# Antibody side chains on the strands of a bacterial cytoskeletal protein

The site on this polymer-forming bacterial cytoskeletal protein poses a problem of mixed chemistry. Its strands present acidic and basic side chains among valines, glycines and small polar residues, so a binder must cover surface while accommodating both kinds of charge. All structures and binding effects described here are computed predictions, not measurements.

Target: MARERDAQQIGEIKAFLGEGTEFKGVLSFQGTVRIDGRLEGEVVGDELLIVGEGGILRANVDVGSLISNGKIEGTIRAKKRIELLASSRVIGKISTPCLVVMEGAALNGTCDMGAMDEVSAPPPGGDSAAER

Starting antibody Fv: VH: EVQLQESGPSLVKPSQTLSLTCSVTGDSIKWETWSWIRKFPGNKLEYMGYINQFDKIAYHPSLKSRISITRDTSKNQYYLQLNSVTTEDTATYYCARNILDYWGQGTSVTVSS VL: DIVLTQSPATLSVTPGDSVSLSCRASQSVNRLLHWYQQKSHESPRLLIKYAKESMSGIPSRFSGSGSGTDFTLSINSVETEDFGMYFCQQRGSLPSTFGGGTKLEIK

Backbone model:
């Protein structure tokens, strides 16, 4: 079900690692890849990675976008967007300009979404407290 | 901002063990792969090995019998140990993150009597 | 081990010239090839990751191309700050390896 729905939403999937598969190494791809099996190592893609509910990644991930319902332990860099759907579990570090977390998802770690405005900038080298 | 800093001796005698520390600030070493690289006289770079977030290691085959890379996440540091050094181990040693997007400034190590 | 052969070993140019640096791998590394700049007394600086992806803060005059075994770093209109060593690195196979470098120097 999730596999069919994701394919309809995202267009054609270029490659697929089904349930019961196990891969150790570097998975490098262009386009969209779906993982429902186990992967240990690295995932490098230019567009979309989909991690299904059965997907288990112990990996460093560097992709354009991520949509996940699975478990990922490690680092995730997504240039455009990360969507953590209801079954998603992430342990580690994520970096992306756009993060969507659905009710039920869990992220245990850190998230860096890029530069922030000067909301908490230190005072100027002068004595700004003195004027108050 | 991520910063890496190597520390250790600048002079080591042949047959001794070279021990270096990489101190990391601005990032947790817990979630990344951390590498050691060295640059020989003459501008030759050698990837020595790494330790990743799961404590898995990979070493350059020529160093495998005498290299050890370890980490201490409570100190946010990782370490290089190179046993039985010779003058051919004279180099500048760098620590670096993952795809080598952040490097330490390097520490020059001379192996000499 | 995958051998990376960089050519030429030295490029002598005048600021304003456009240049191309070659990196050739002994077997396919797909797009898992990175380019670094190292100036005198500095640490290497990652310019281009995965053959074509420029790092943040890298001037647009730098670009990367290629896949498989043949890779090129292009510098359009070289500036005086660009002189130094350039290295390629592959991560397609263990152990990771570097090329021998190209020295970009003023003519």
């Amino acid at each position: 079900m999730a596999r069919e729905r994701d394919a309809q939403q995202i267009g054609e999937i270029k490659a697929f690692l089904g349930e019961g598969t196990e891969f150790k190494g570097v998975l490098s791809f262009q386009g969209t890849v779906r993982i429902d099996g186990r992967l240990e190592g690295e995932v490098v893609g230019d567009e979309l990675l989909i991690v299904g509910e059965g997907g288990i990644l112990r990996a460093n991930v560097d992709v354009g976008s991520l949509i996940s319902n699975g478990k990922i332990e490690g680092t995730i860099r997504a240039k455009k967007r990360i969507e953590l759907l209801a079954s998603s579990r992430v342990i580690g570090k994520i970096s992306t300009p756009c993060l969507v977390v659905m009710e039920g998802a869990a992220l245990n770690g850190t998230c860096d979404m890029g530069a922030m405005d000067e909301v908490s900038a230190p005072p100027p080298g002068g004595d700004s407290a003195a004027e108050r | 901002e991520v910063q890496l800093q190597e520390s250790g001796p600048s002079l080591v005698k042949p047959s001794q063990t070279l021990s270096l520390t990489c101190s990391v600030t601005g990032d947790s070493i817990k979630w990344e792969t951390w590498s050691w690289i060295r640059k020989f006289p003459g501008n030759k770079l050698e990837y020595m090995g790494y330790i990743n977030q799961f404590d898995k290691i990979a070493y350059h085959p020529s160093l495998k019998s005498r290299i050890s890379i370890t980490r201490d996440t409570s100190k946010n540091q990782y370490y290089l140990q190179l046993n039985s050094v010779t003058t051919e181990d004279t180099a500048t040693y760098y620590c670096a993150r993952n795809i080598l997007d952040y490097w330490g400034q390097g520490t020059s190590v001379t192996v000499s009597s | 081990d995958i051998v990376l052969t960089q050519s030429p070993a030295t490029l002598s140019v005048t600021p304003g010239d456009s240049v191309s640096l070659s990196c050739r791998a002994s077997q396919s590394v797909n797009r898992l090839l990175h380019w670094y700049q190292q100036k005198s007394h500095e640490s290497p600086r990652l310019l281009i990751k995965y053959a074509k992806e420029s790092m943040s803060g890298i001037p647009s005059r730098f670009s990367g191309s290629g896949s498989g075994t043949d890779f090129t770093l292009s510098i359009n209109s070289v500036e005086t700050e660009d002189f130094g060593m350039y290295f390629c690195q592959q991560r397609g196979s263990l152990p990771s390896t570097f090329g021998g470098g190209t020295k970009l120097e003023i003519k």

Numbering is sequential along each chain. Antibody residues are marked VH or VL, and unmarked residues belong to the target. Each candidate is built on and compared with the template, the best design so far.

## CDR-H1, CDR-H2 and the light-chain contacts

The first candidate is VH D27G/F54I. In the template, VH Asp27 forms a salt bridge with Lys93, and VH Phe54 rests against Arg58 and Glu73. The calculation strongly disfavors the pair and yields no reliable pose. Losing either the charge pair or the flat ring could be responsible.

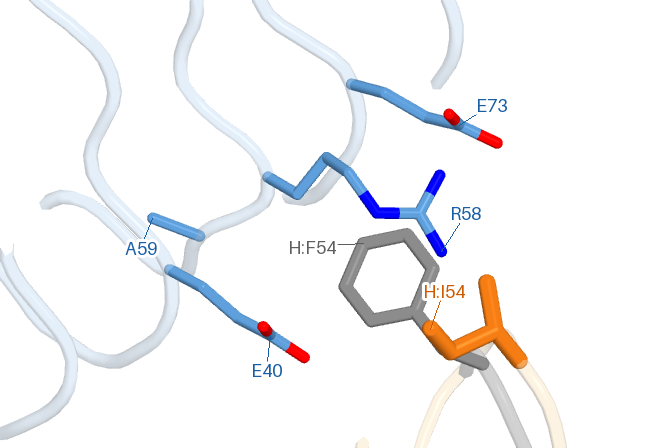
VH F54I is overlaid on the template's pose near Glu40, Arg58, Ala59 and Glu73, with the old side chain gray, the new one orange and target residues blue. The close-ups each come from a single predicted structure, whose polar contacts are dashed; the discussion ignores those that don't recur across predictions.

VH D27I with VL Y50W alters the same salt bridge and also VL Tyr50, which lies against Val44 and Asp62. The modelled interface deteriorates sharply, leaving the antibody's placement uncertain. Isoleucine cannot pair with Lys93 and the larger indole may fit poorly, but the two effects cannot be separated.

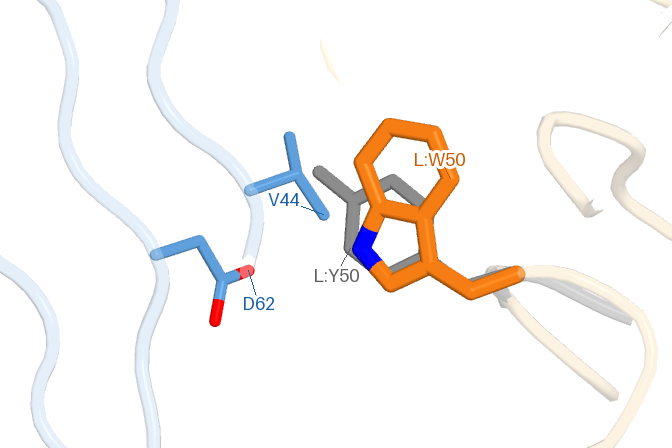
VL Y50W is overlaid on the template's pose beside Val44 and Asp62.

VH R97F with VL R31I replaces two arginines. VH Arg97 sits near the like charges of Arg77 and Lys93, while VL Arg31 grazes Ser28, Phe29 and Val44 through Asp46. The combination is predicted to be highly deleterious. No dependable pose emerges, and any relief of repulsion evidently fails to compensate for whatever is lost.

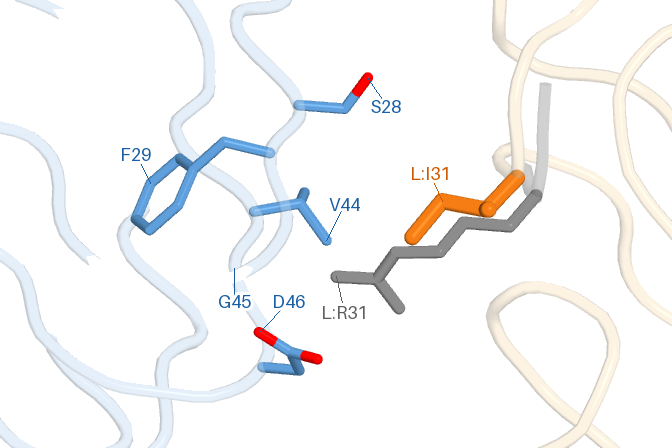
VL R31I is shown with Ser28, Phe29, Val44, Gly45 and Asp46.

VH R97S with VL Y50E again changes the arginine near Arg77 and Lys93, along with the ring covering Val44 and Asp62. This candidate is heavily disfavored by the calculation and has no well-defined pose. A plausible cause is that the glutamate gives up aromatic packing and brings a negative charge toward Asp62.

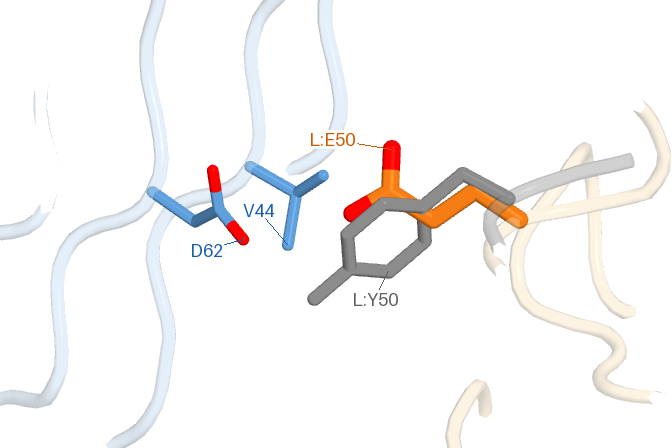
VL Y50E is shown with Val44 and Asp62.

## The heavy-chain loops around Asn60 and Lys93

VH T33Q with VL L94E changes a threonine that hydrogen-bonds to Asn60 and a leucine with no persistent target contact. The modelled interface improves, and this candidate becomes the template. VH Gln33 only brushes Glu42 and Asn60, and VL Glu94 makes no lasting contact, so the contacts do not explain the gain.

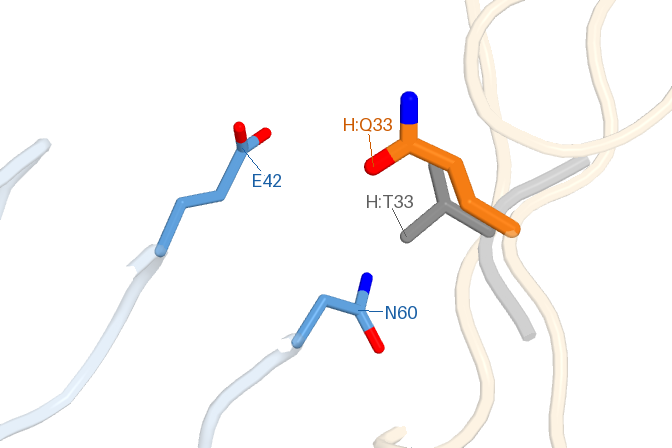
VH T33Q is shown with Glu42 and Asn60.

VH F54L with VL R31W replaces the ring against Arg58 and Glu73 and the arginine now skimming Ser28, Phe29, Gln30 and Asp46. The predicted effect is severely deleterious, with no credible pose. Leucine may be unable to reproduce the ring's broad contact, although the bulky tryptophan could also interfere.

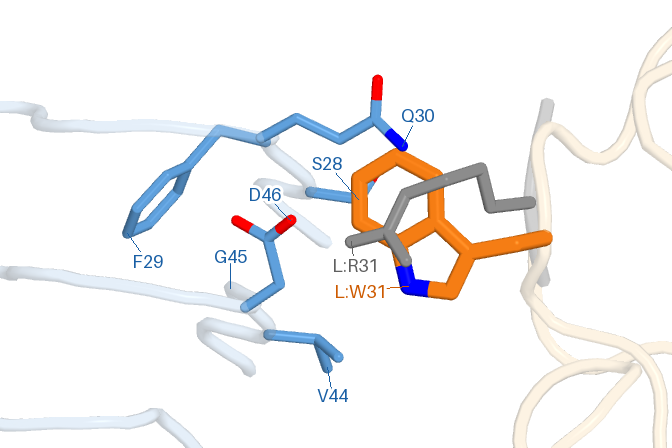
VL R31W is shown with Ser28, Phe29, Gln30 and Val44 through Asp46.

VH W31H with VL R31T changes that lightly engaged arginine and VH Trp31, which covers Ile91, Gly92 and Lys93 and makes a backbone hydrogen bond to Thr75. The calculation disfavors the pair. VH His31 keeps the hydrogen bond but packs only against Gly92, while VL Thr31 gains a hydrogen bond to Ser28. The smaller ring's lost coverage may outweigh that gain.

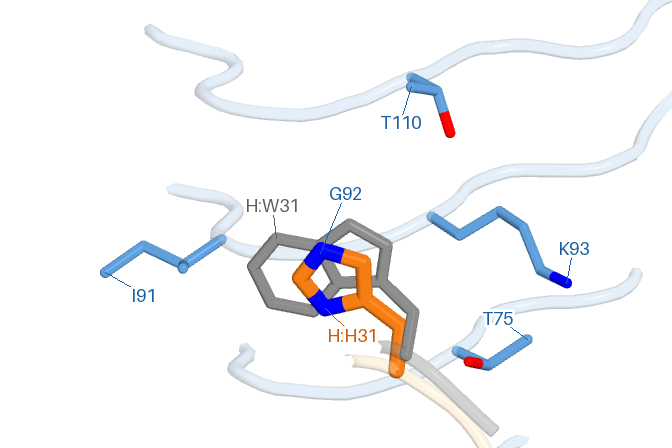
VH W31H is shown with Thr75, Ile91, Gly92, Lys93 and Thr110.

The next candidate is VH E32Y/N98M. VH Glu32 forms salt bridges with Arg77 and Lys93, whereas VH Asn98 has only glancing contact with Arg77. These swaps are predicted to be beneficial and are carried into the template. VH Tyr32 both lies along Lys93 and hydrogen-bonds to it, and VH Met98 packs against Asn60 and Thr75. VH Arg97 is no longer close to Lys93, though VL Lys49 now approaches the similarly charged Arg77. Added packing seems to more than repay the lost salt bridges, which is reasonable because exposed charge pairs compete with water.

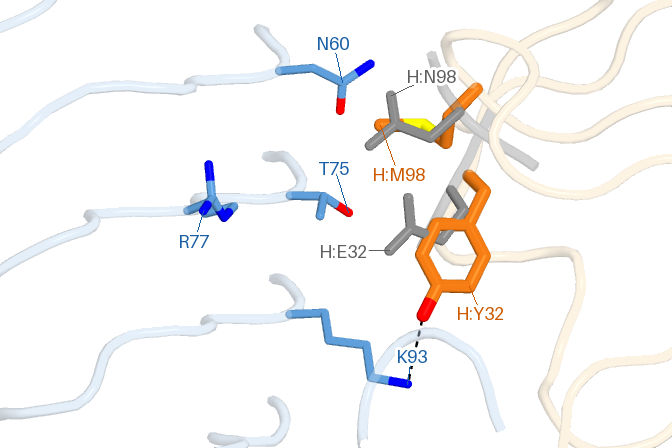
VH E32Y/N98M is shown with Asn60, Thr75, Arg77 and Lys93.

## CDR-H2 at Arg58 and Glu73

VH F54D with VL S56N replaces the ring on Arg58 and Glu73 and a serine that has no stable target contact. The modelled interface deteriorates greatly, and no trustworthy pose remains. Aspartate might pair with Arg58, but it offers little packing surface and could repel Glu73.

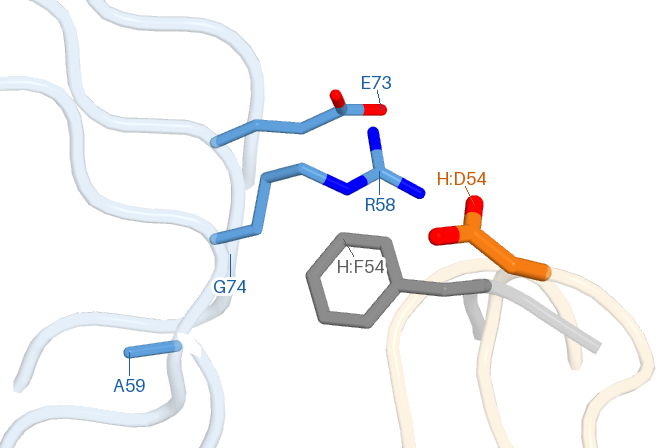
VH F54D is overlaid on the template's pose near Arg58, Ala59, Glu73 and Gly74.

VH F54L with VL S56K changes the same two residues, the packed ring and the unengaged serine. The calculation strongly disfavors this combination too, again without a settled pose. Since the serine contributes no steady contact, the leucine is the likelier cause, suggesting that hydrophobicity alone is insufficient here.

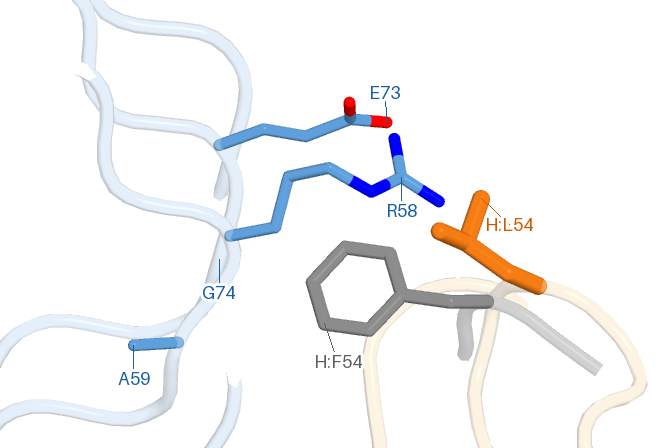
VH F54L is overlaid on the template's pose near Arg58, Ala59, Glu73 and Gly74.

VH Y32W/F54W enlarges two rings, the tyrosine bonded to Lys93 and the phenylalanine over Arg58 and Glu73. The result is predicted to be markedly deleterious. VH Trp32 touches Thr75, Arg77 and Lys93 but lacks the tyrosine's hydrogen bond. VH Trp54 spreads over Arg58, Ala59, Glu73 and Gly74 and hydrogen-bonds to Glu73. However, Thr75 loses both its hydrogen bond with VH Trp31 and its packing with VH Met98, so the larger rings may gain contacts by displacing their neighbors.

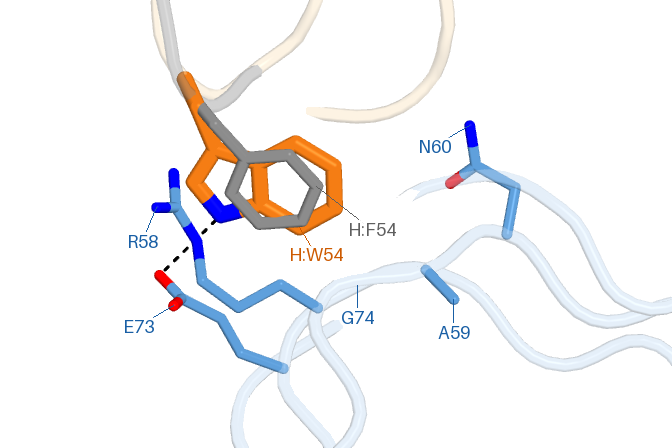
VH F54W is shown with Arg58, Ala59, Asn60, Glu73 and Gly74.

## CDR-H3 and CDR-H1 around Thr75

VH Q33T/M98N restores two starting residues, replacing a glutamine that grazes Glu42 and the methionine on Asn60 and Thr75. The modelled interface deteriorates substantially. VH Thr33 brushes Glu42 and Asn60, VH Asn98 hardly reaches Asn60, the pose shifts, and VH Trp31 loses its bond to Thr75. Methionine's packing may help hold the loops in place, though the threonine could share the blame.

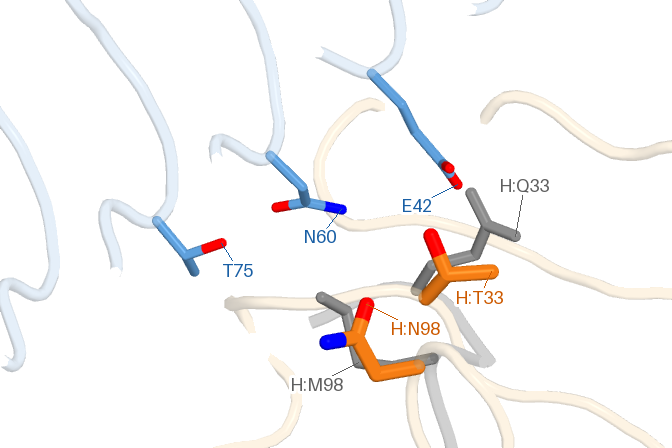
VH Q33T/M98N is shown with Glu42, Asn60 and Thr75.

VH R97S/Y102K changes two residues that lack steady target contacts in this template. The pair is predicted to be about neutral and is not adopted. Neither new residue engages the target consistently. VH Ile99 gains packing on Asn60 and Thr75, and VL Tyr50 hydrogen-bonds to Asp62. Meanwhile VH Trp31 and VH Tyr32 lose their hydrogen bonds and VH Met98 leaves Asn60, so gains and losses may cancel. This tolerance of VH R97S points to VL Y50E as the earlier liability, although the templates differ.

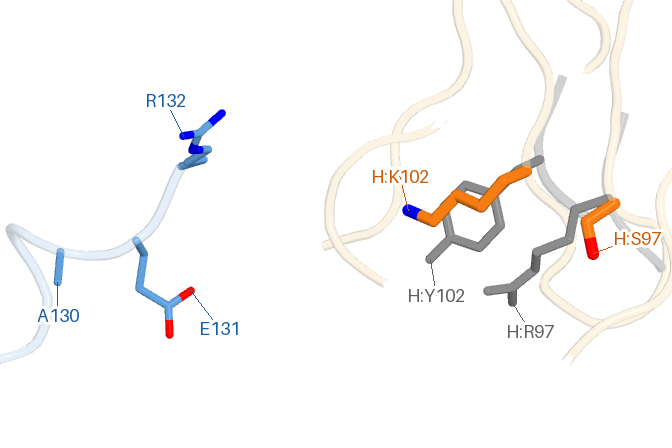
VH R97S/Y102K is shown with Ala130, Glu131 and Arg132.

VH W31F/M98N replaces the tryptophan that engages Thr75, Gly92 and Lys93, together with the methionine on Asn60 and Thr75. It is strongly disfavored by the calculation. VH Phe31 still covers Gly92 and Lys93 but lacks the backbone hydrogen bond, and VH Asn98 only skims Asn60. Both candidates containing VH M98N thus fare badly, implicating the lost methionine packing without isolating it.

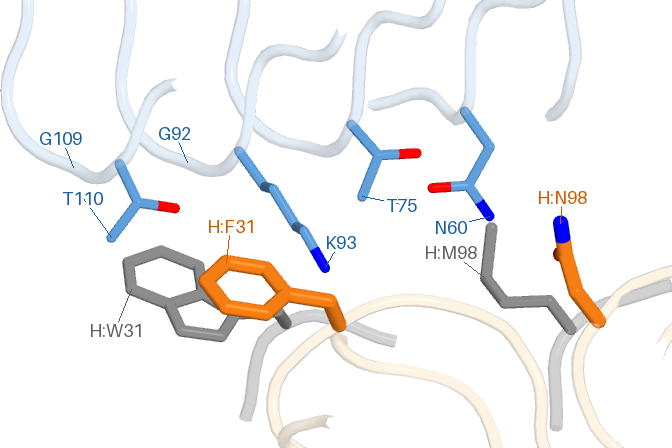
VH W31F/M98N is shown with Asn60, Thr75, Gly92, Lys93, Gly109 and Thr110.

## The assembled interface

The best design carries VH E32Y/T33Q/N98M and VL L94E. It is favored over the starting antibody, and its interface is predicted with moderate confidence.

Final Fv: VH: EVQLQESGPSLVKPSQTLSLTCSVTGDSIKWYQWSWIRKFPGNKLEYMGYINQFDKIAYHPSLKSRISITRDTSKNQYYLQLNSVTTEDTATYYCARMILDYWGQGTSVTVSS VL: DIVLTQSPATLSVTPGDSVSLSCRASQSVNRLLHWYQQKSHESPRLLIKYAKESMSGIPSRFSGSGSGTDFTLSINSVETEDFGMYFCQQRGSEPSTFGGGTKLEIK

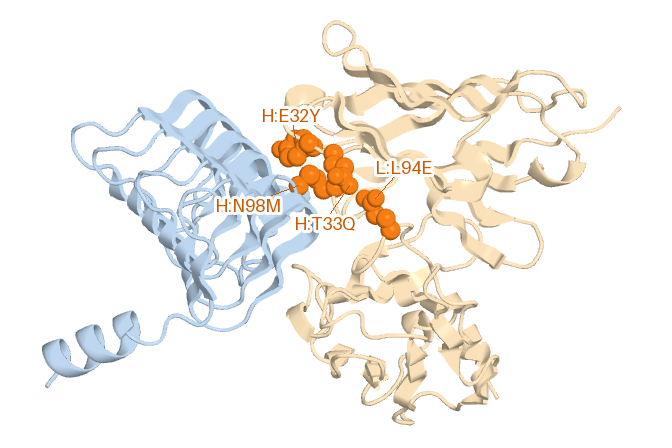
The final complex is shown with the target pale blue, the antibody pale orange and side chains that differ from the start as orange spheres.

Because every swap comes paired with another, preferences at single positions remain inferences. The predictions favor aromatic coverage of this charged face: VH Trp31 on Gly92 and Lys93, VH Tyr32 packed and hydrogen-bonded to Lys93, VH Phe54 on Arg58 and Glu73, and VL Tyr50 on Val44 and Asp62. They also favor a flexible nonpolar side chain, VH Met98, across Asn60 and Thr75. VH Gln33 and VL Glu94 are favored together for no evident structural reason.

Salt bridges complete the modelled interface, joining VH Asp27 to Lys93, VL Lys49 to Asp62, VL Glu53 to Lys79 and VL Arg91 to Glu42. VH Gln53 hydrogen-bonds to Asn60, VL Arg31 bonds to the Phe29 backbone, and VL Leu32 covers Val26 and Val44. Of these supporting residues only VH Asp27 and VL Arg31 are varied, and every candidate replacing either is disfavored.

The predictions argue against shrinking or enlarging the contact rings, trading them for aliphatic or acidic side chains, or returning VH Met98 to a short polar residue. They favor added packing that leaves the neighboring contacts around Thr75 intact.